Scientist: Which surface of the target, a MarR family transcriptional regulator from Limosilactobacillus, does this antibody Fv cover?

Target: MKSKRLPTQDYIGPQIKTLSILIEKKMNAQLVANGINLTGTQISILAFLYDHQKTVTQKEIELKFKISHPTVREIIRRLVALNVVETTTSDQDRRQILLMLSTQGQKFMKENLKIIQDPAKKMESRLRDNIRESDYEIFQQVLHQMINNLQ

Starting antibody: VH: EVQLVESGGGLVQPGGSLRLSCAASGFTVSSFGMNWVRQAPGKGLEWVGEIGSSFSDGTTHYAESVKGRFTISRDDSKNSLYLQMNSLKTEDTAVYYCARGNYSLYAYDEEDYYKAPWGQGTTVTVSS VL: DIVMTQTPLSLSVTPGQPASISCKSSQSFKGKSRSRFVNWVLQKPGQSPQRLIYENSNRASGVPDRFSGSGSGTDFTLKISRVEAEDVGVYYCMQTALLWTFGQGTKLEIK

This is the structural model for those sequences.
Amino acid sequence: MKSKRLPTQDYIGPQIKTLSILIEKKMNAQLVANGINLTGTQISILAFLYDHQKTVTQKEIELKFKISHPTVREIIRRLVALNVVETTTSDQDRRQILLMLSTQGQKFMKENLKIIQDPAKKMESRLRDNIRESDYEIFQQVLHQMINNLQ
Amino acid sequence: EVQLVESGGGLVQPGGSLRLSCAASGFTVSSFGMNWVRQAPGKGLEWVGEIGSSFSDGTTHYAESVKGRFTISRDDSKNSLYLQMNSLKTEDTAVYYCARGNYSLYAYDEEDYYKAPWGQGTTVTVSS
Amino acid sequence: DIVMTQTPLSLSVTPGQPASISCKSSQSFKGKSRSRFVNWVLQKPGQSPQRLIYENSNRASGVPDRFSGSGSGTDFTLKISRVEAEDVGVYYCMQTALLWTFGQGTKLEIK
Repeated sequence: MKSKRLPTQDYIGPQIKTLSILIEKKMNAQLVANGINLTGTQISILAFLYDHQKTVTQKEIELKFKISHPTVREIIRRLVALNVVETTTSDQDRRQILLMLSTQGQKFMKENLKIIQDPAKKMESRLRDNIRESDYEIFQQVLHQMINNLQ
Repeated sequence: EVQLVESGGGLVQPGGSLRLSCAASGFTVSSFGMNWVRQAPGKGLEWVGEIGSSFSDGTTHYAESVKGRFTISRDDSKNSLYLQMNSLKTEDTAVYYCARGNYSLYAYDEEDYYKAPWGQGTTVTVSS
Repeated sequence: DIVMTQTPLSLSVTPGQPASISCKSSQSFKGKSRSRFVNWVLQKPGQSPQRLIYENSNRASGVPDRFSGSGSGTDFTLKISRVEAEDVGVYYCMQTALLWTFGQGTKLEIK
């Protein structure tokens, strides 16, 4: 009773985490190779602002990316320092920070849309390598359900 | 050619329901933010609500005047946008337009960035 | 909500003459980054609305160069350098920085 062997690692959670880390490393490397000196997370936030095309709250970013409030605040501070994001306070709630792309951020996104999208397409193709289309479709369904189970 | 076509309007009594459709062609509806805008007879334009792109997880927002009564949804297999209108009031009488947002992460061409089509409109009349 | 206030609400112009429509916002859109949320829409008689000016000063596809938009802060202007018969309709300014809001509209007519 005092000595139990740990179960073998058959759980999906650690494997998904490993896959996520590998994806992030390769995406960041591809961005650097294309002359983009921003992390994948920074690019994802700029892309969200670009797609939204309106002011966005810090809370909306926290919810979208599942990132803590202090971490989002630090990322925003760095994006403001890079002059690609601007902030203002809400007239209705002065504790609410509103975010938008700066003119330079909007230009950066417009000029780099293809370069930002190409690493994602390359990654998707690489993930599918030697996997039957039918198996990949089932995996997508299972993954979607797992995400829903934790919401 | 990029087009939006609304349908499903008609005459309905107060408290009734209607479902409007907006069929898109020439672009993928899930790639863009989509909006509903209405215009009461002889009046100006009033925003009704929005549904975000797939990148934005299809998040919806509504004007206060319709919140809780109207629901926006999207069917990607039919490339269509919907507006479910419940508990209709006489002040909901209007021409209803669907409108595409200006930008998408998946639009490479300059023309795609700056095309923001509006549909032709469908008329809803809420009257006893 | 951000209120957009247009003046004049009605405008009667002799063909070939210039026209100008003013739009004031209840919140400041100072600088290029914020002013790009201001847009102009035209609704011709019997038609649905169509884009005219986006990001404050850019003409939509197919819009003649006699149309120009400008402004910053709370004051925005749409100008038509030489009005033509086809320009009749109702002009709306709007903002997209928050939930969309429209001005009241300016009806342009030919004398």

Colleague: The heavy chain lies mainly against helices, around target Ala47 to His52 and Lys110 to Lys121. The light chain covers neighbouring loops and strands, including target Lys54, Thr55 and Met100. Numbering runs sequentially along each chain, without an antibody scheme. All structures and binding effects here are computed predictions, not laboratory measurements.

Scientist: Is the light-chain Trp100→Thr variant a poorer binder than the starting design?

Colleague: No, it is predicted to bind better and becomes the running best. This CDR-L3 tryptophan has no steady target contact, and threonine only grazes target Lys54. Elsewhere, heavy-chain Tyr113 gains packing and hydrogen bonding with target Tyr50, and light-chain Glu55 gains a hydrogen bond to target Gln106. Removing bulk may let nearby loops settle.

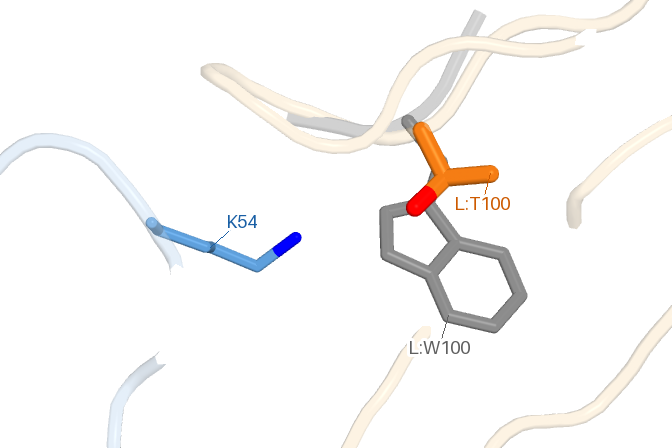
Light-chain Trp100→Thr beside target Lys54, with the old side chain gray, the new one orange and target residues blue. Here and below, any dashes link polar atoms that lie close in one sampled model; the text goes by what most predictions agree on, which may be fewer bonds.

Scientist: Predict the consequence of heavy-chain Ser31→Tyr/Ser104→Leu for target engagement.

Colleague: Probably far weaker engagement, so both serines stay. Heavy-chain Ser31 in CDR-H1 brushes target Asp51, while Ser104 in CDR-H3 brushes target Tyr50 and Leu113. Larger residues may not fit, but the variant has no reliable modelled placement, and neither change can be blamed alone.

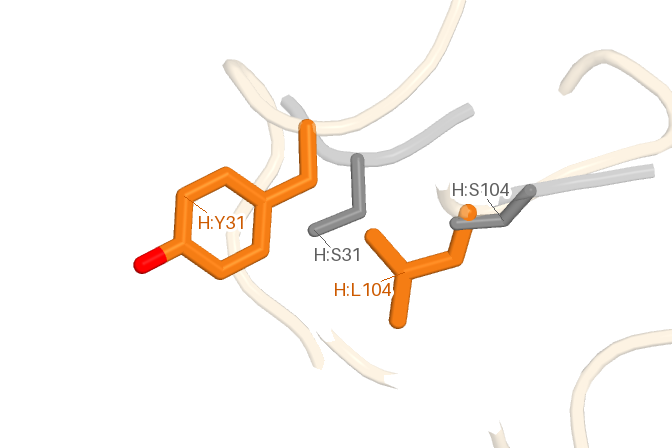
Heavy-chain Ser31→Tyr/Ser104→Leu, with no target residue close enough to draw.

Scientist: What would you expect heavy-chain Phe55→Ile to do to binding strength, if anything?

Colleague: I would expect it to weaken binding greatly. This CDR-H2 ring rests against target Ala47, Phe48 and Asp51. Isoleucine keeps the backbone hydrogen bond to target Lys64 but packs only against Asp51, which heavy-chain Leu105 stops touching. A shorter, branched side chain apparently cannot cover the nonpolar patch. Phenylalanine stays.

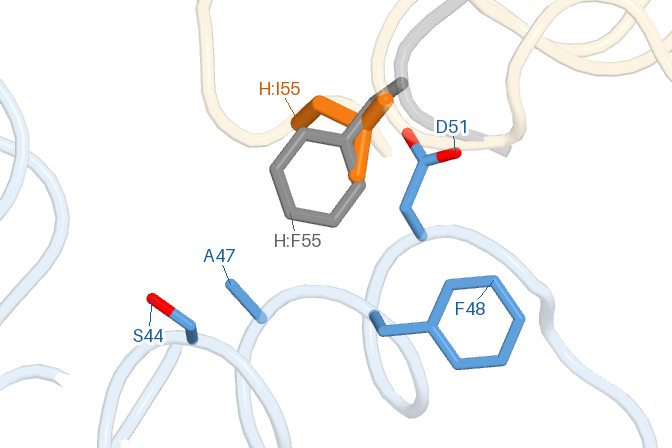
Heavy-chain Phe55→Ile with target Ser44, Ala47, Phe48 and Asp51.

Scientist: Is heavy-chain Phe55→Leu likely to gain or lose affinity?

Colleague: It is predicted to lose affinity, though less severely. Leucine reaches target Ala47 and Asp51 but misses Phe48. Heavy-chain Leu105 also loses target Asp51, and heavy-chain Tyr113 loses target Tyr50. Both replacements suggest that ring-to-ring packing matters here, and the running best stands.

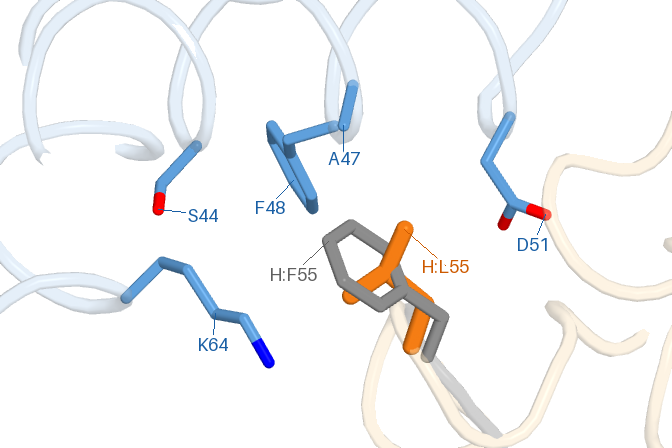
Heavy-chain Phe55→Leu with target Ala47, Phe48, Asp51 and Lys64.

Scientist: In the model, does heavy-chain Tyr108→Phe tighten or loosen the complex?

Colleague: Neither; modelled binding is about the same, and tyrosine stays. The CDR-H3 ring still lies against target Lys114 and Gln117. Removing its hydroxyl costs hydrogen bonds to target Gln117 and Lys121, which may be worth little because water can replace them.

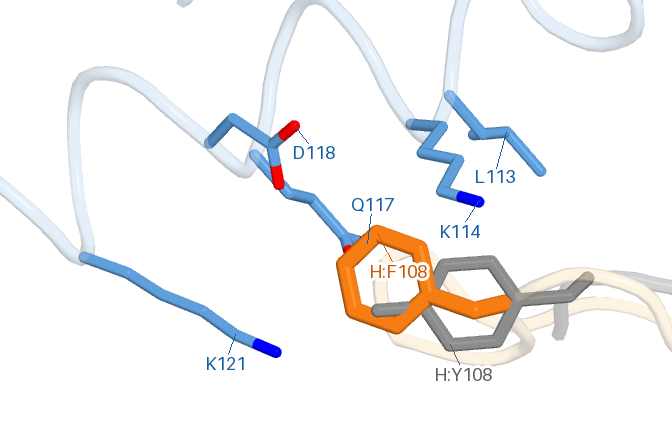
Heavy-chain Tyr108→Phe with target Lys114, Gln117 and Lys121.

Scientist: I need a binder at least as good as the running best. Does heavy-chain Ala107→Asp clear that bar?

Colleague: Yes, it is predicted to roughly match it, without replacing it. This CDR-H3 alanine skims target Leu113 and Gln117, and aspartate finds no lasting partner. Heavy-chain Tyr103 picks up packing against target Lys110, with no evident net benefit.

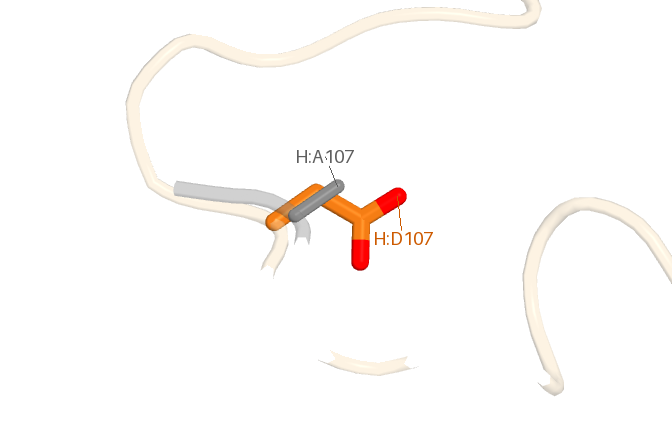
Heavy-chain Ala107→Asp, with no target residue near enough to show.

Scientist: Does heavy-chain Tyr113→Val/light-chain Arg34→Ala make a poorer binder than the running best?

Colleague: No, it is predicted to be better, and both changes carry forward. Valine in CDR-H3 gives up tyrosine's packing and hydrogen bonding with target Tyr50. Alanine in CDR-L1 loses target Thr88 but still touches Met100. Nearby, light-chain Lys30 gains a salt bridge to target Asp91, and the backbones of light-chain Lys32 and Ser33 hydrogen-bond to target Glu86. CDR-L1 may sit better, although heavy-chain Leu105 loses its backbone bond to target Gln117. This design alone cannot assign the credit.

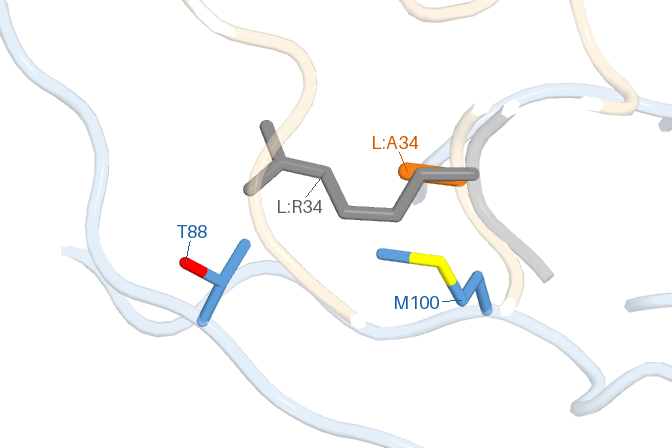
Light-chain Arg34→Ala with target Thr88 and Met100.

Scientist: Predict what the reversal, heavy-chain Val113→Tyr, does to engagement.

Colleague: Probably no change, so valine stays. Neither residue holds a steady target contact in this setting. That points to light-chain Arg34→Ala as the source of the preceding gain.

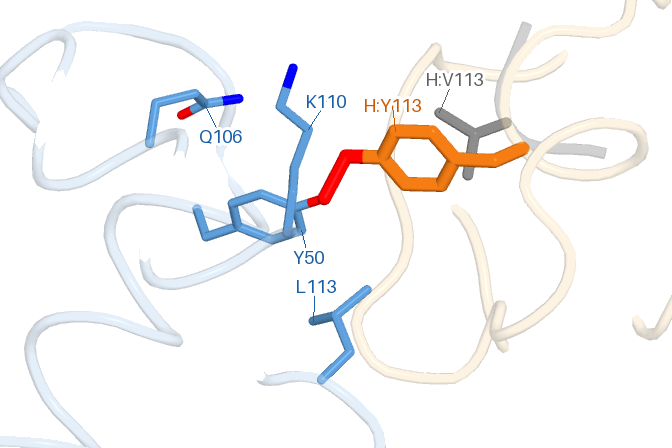
Heavy-chain Val113→Tyr with target Tyr50, Gln106, Lys110 and Leu113.

Scientist: What effect on binding would you expect from heavy-chain Tyr103→Leu?

Colleague: I would expect weaker binding, so tyrosine is kept. Its CDR-H3 ring spans target Tyr50, Gln53 and Lys110, whereas leucine misses Lys110. Packing also disappears between heavy-chain Tyr108 and target Leu113, and between light-chain Ser33 and target Thr103, though light-chain Arg36 gains some against target Leu101. The longer, flat side chain probably bridges the helices better.

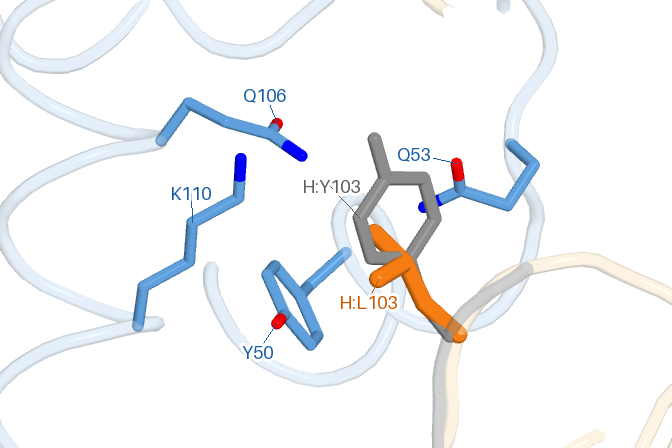
Heavy-chain Tyr103→Leu with target Tyr50, Gln53, Gln106 and Lys110.

Scientist: Assess whether heavy-chain Gly33→Trp is likely to gain or lose affinity.

Colleague: It is predicted to gain affinity and becomes the running best. Glycine in CDR-H1 makes no steady contact. Tryptophan lies against target Asp51 and His52 and hydrogen-bonds to Asp51's side chain and backbone. It seems to fill unused space with a broad ring carrying a hydrogen-bond donor. Further hydrogen bonds link heavy-chain Leu105's backbone to target Gln117, heavy-chain Tyr108 to target Lys121, and light-chain Arg36 to target Gln53.

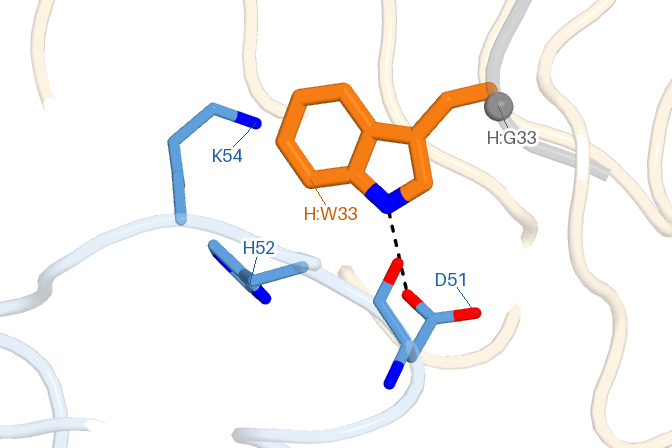
Heavy-chain Gly33→Trp with target Asp51, His52 and Lys54.

Scientist: Does light-chain Asn58→Phe tighten or loosen the modelled complex?

Colleague: Neither; computed binding holds, and asparagine stays. Neither residue engages the target from this CDR-L2 position, so the ring apparently has nothing to cover. Light-chain Gln27 loses packing against target Asp91 at no clear cost.

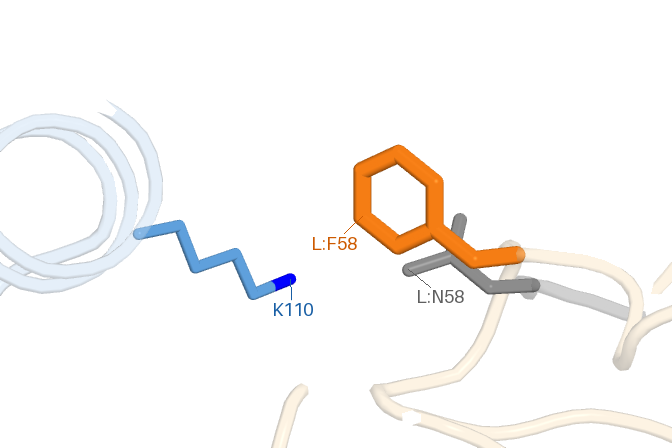
Light-chain Asn58→Phe with target Lys110.

Scientist: I need to at least match the running best. Does heavy-chain Ser104→Lys manage that?

Colleague: No, its predicted binding falls short, so serine remains. Lysine loses serine's glancing contact with target Tyr50 and Leu113. Heavy-chain Leu105 also leaves target Asp51, and light-chain Arg36 loses its bond to target Gln53. A need for a small residue would fit both this and the earlier design with leucine here.

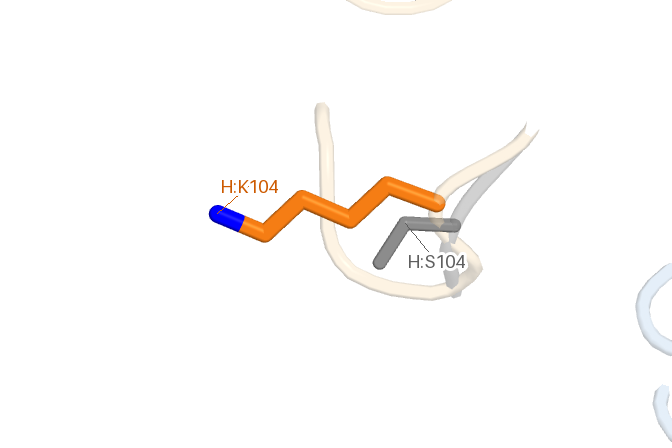
Heavy-chain Ser104→Lys, with no target residue within drawing range.

Scientist: Is light-chain Arg36→Gln a poorer binder than the running best?

Colleague: No, it is predicted to be about equivalent, and arginine stays. Glutamine in CDR-L1 keeps the hydrogen bond to target Leu101's backbone but loses target Gln53 and Gln106. Light-chain Gln27 and Ser33 also shed some packing. Arginine's charge and extra reach seem dispensable.

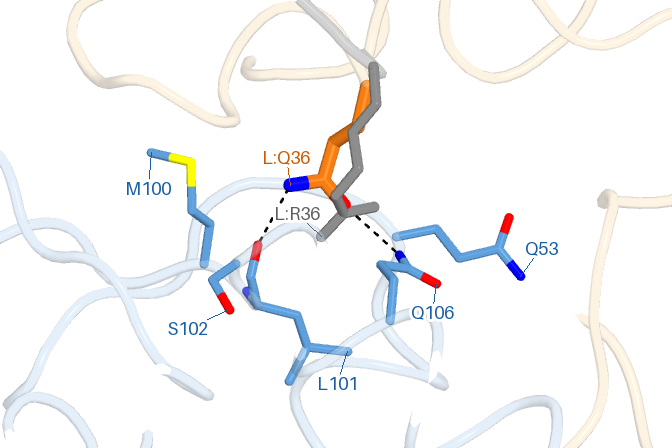
Light-chain Arg36→Gln with target Gln53, Leu101 and Gln106.

Scientist: Predict the consequence of heavy-chain Ser53→Gly/light-chain Leu98→Val for engagement.

Colleague: Probably weaker engagement, so neither is kept. Glycine removes a CDR-H2 hydrogen bond to target Asp51, and heavy-chain Ser56 loses its bond to target His52. In CDR-L3, leucine grazes the target's Thr55 and Leu98, and valine only Thr55. Light-chain Gln27 also slips off target Asp91. The lost hydrogen bonds are a plausible cause, but neither change is isolated.

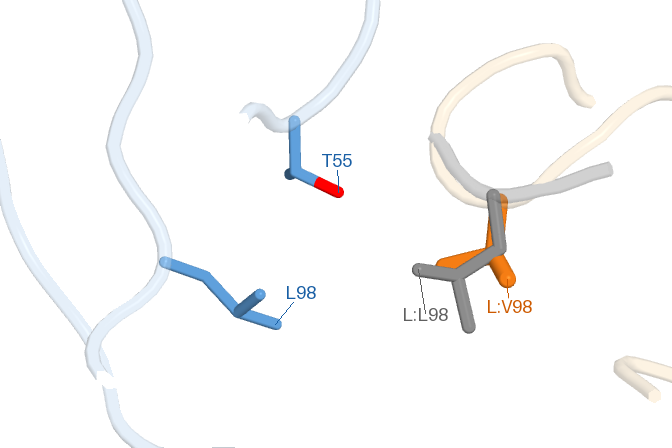
Light-chain Leu98→Val with the target's Thr55 and Leu98.

Scientist: What, if anything, would you expect heavy-chain Tyr106→Phe/Tyr108→Glu to do to binding strength?

Colleague: I would expect little or nothing, and the running best stands. In CDR-H3, Tyr106 has no steady contact, and phenylalanine just reaches target Gln117. Glutamate gives up the tyrosine's packing along target Leu113, Lys114, Gln117 and Lys121, plus its hydrogen bond to Lys121, and forms no lasting salt bridge. The contacts do not explain why so much loss is tolerated.

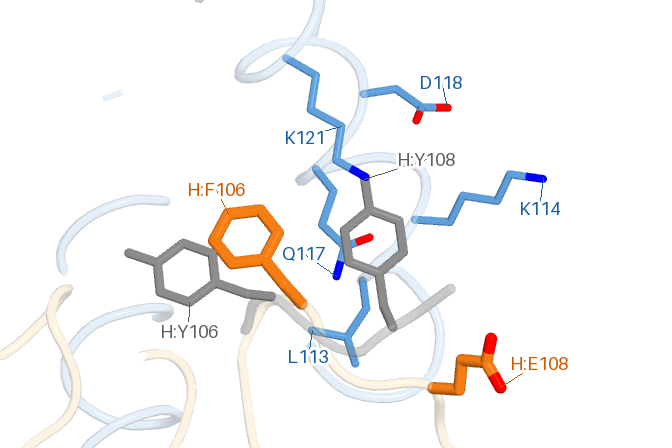
Heavy-chain Tyr106→Phe/Tyr108→Glu with target Leu113, Lys114, Gln117 and Lys121.

Scientist: Which design is best overall?

Colleague: The one with heavy-chain Gly33→Trp/Tyr113→Val and light-chain Arg34→Ala/Trp100→Thr. It is predicted to bind far better than the start, with moderate confidence in the modelled interface.

Its sequence: VH: EVQLVESGGGLVQPGGSLRLSCAASGFTVSSFWMNWVRQAPGKGLEWVGEIGSSFSDGTTHYAESVKGRFTISRDDSKNSLYLQMNSLKTEDTAVYYCARGNYSLYAYDEEDVYKAPWGQGTTVTVSS VL: DIVMTQTPLSLSVTPGQPASISCKSSQSFKGKSASRFVNWVLQKPGQSPQRLIYENSNRASGVPDRFSGSGSGTDFTLKISRVEAEDVGVYYCMQTALLTTFGQGTKLEIK

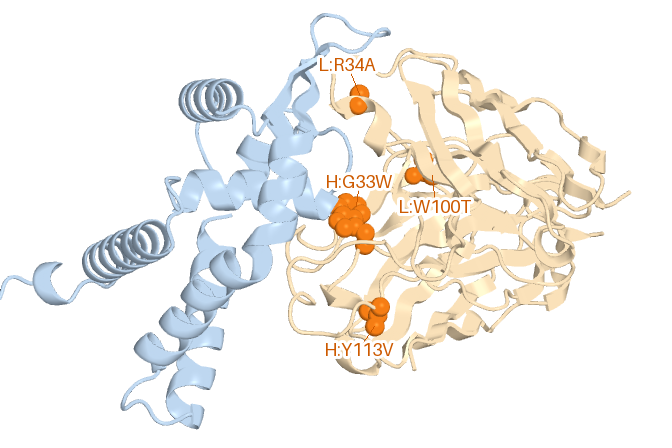
The whole final complex, with the target pale blue, the antibody pale orange and side chains that differ from the start as orange spheres.

Scientist: What does this target want from a binder?

Colleague: The predictions favor heavy-chain aromatics: Trp33 against target Asp51 and His52, Phe55 over target Ala47 and Phe48, and Tyr103 between target Tyr50 and Lys110. They favor small residues at light-chain 34 and 100 and heavy-chain 104 and, less certainly, a hydroxyl at heavy-chain 53 for target Asp51.

Salt bridges from heavy-chain Glu50 and Asp57 and light-chain Glu55 to target Lys54, Lys64 and Lys110, respectively, appear in both the starting and best designs, though no change tests them. Heavy-chain 106 to 108 and 113 and light-chain 36 and 58 tolerate the replacements tried. The predictions argue against aliphatic substitutes for heavy-chain Phe55 or Tyr103, and against a long side chain at heavy-chain 104.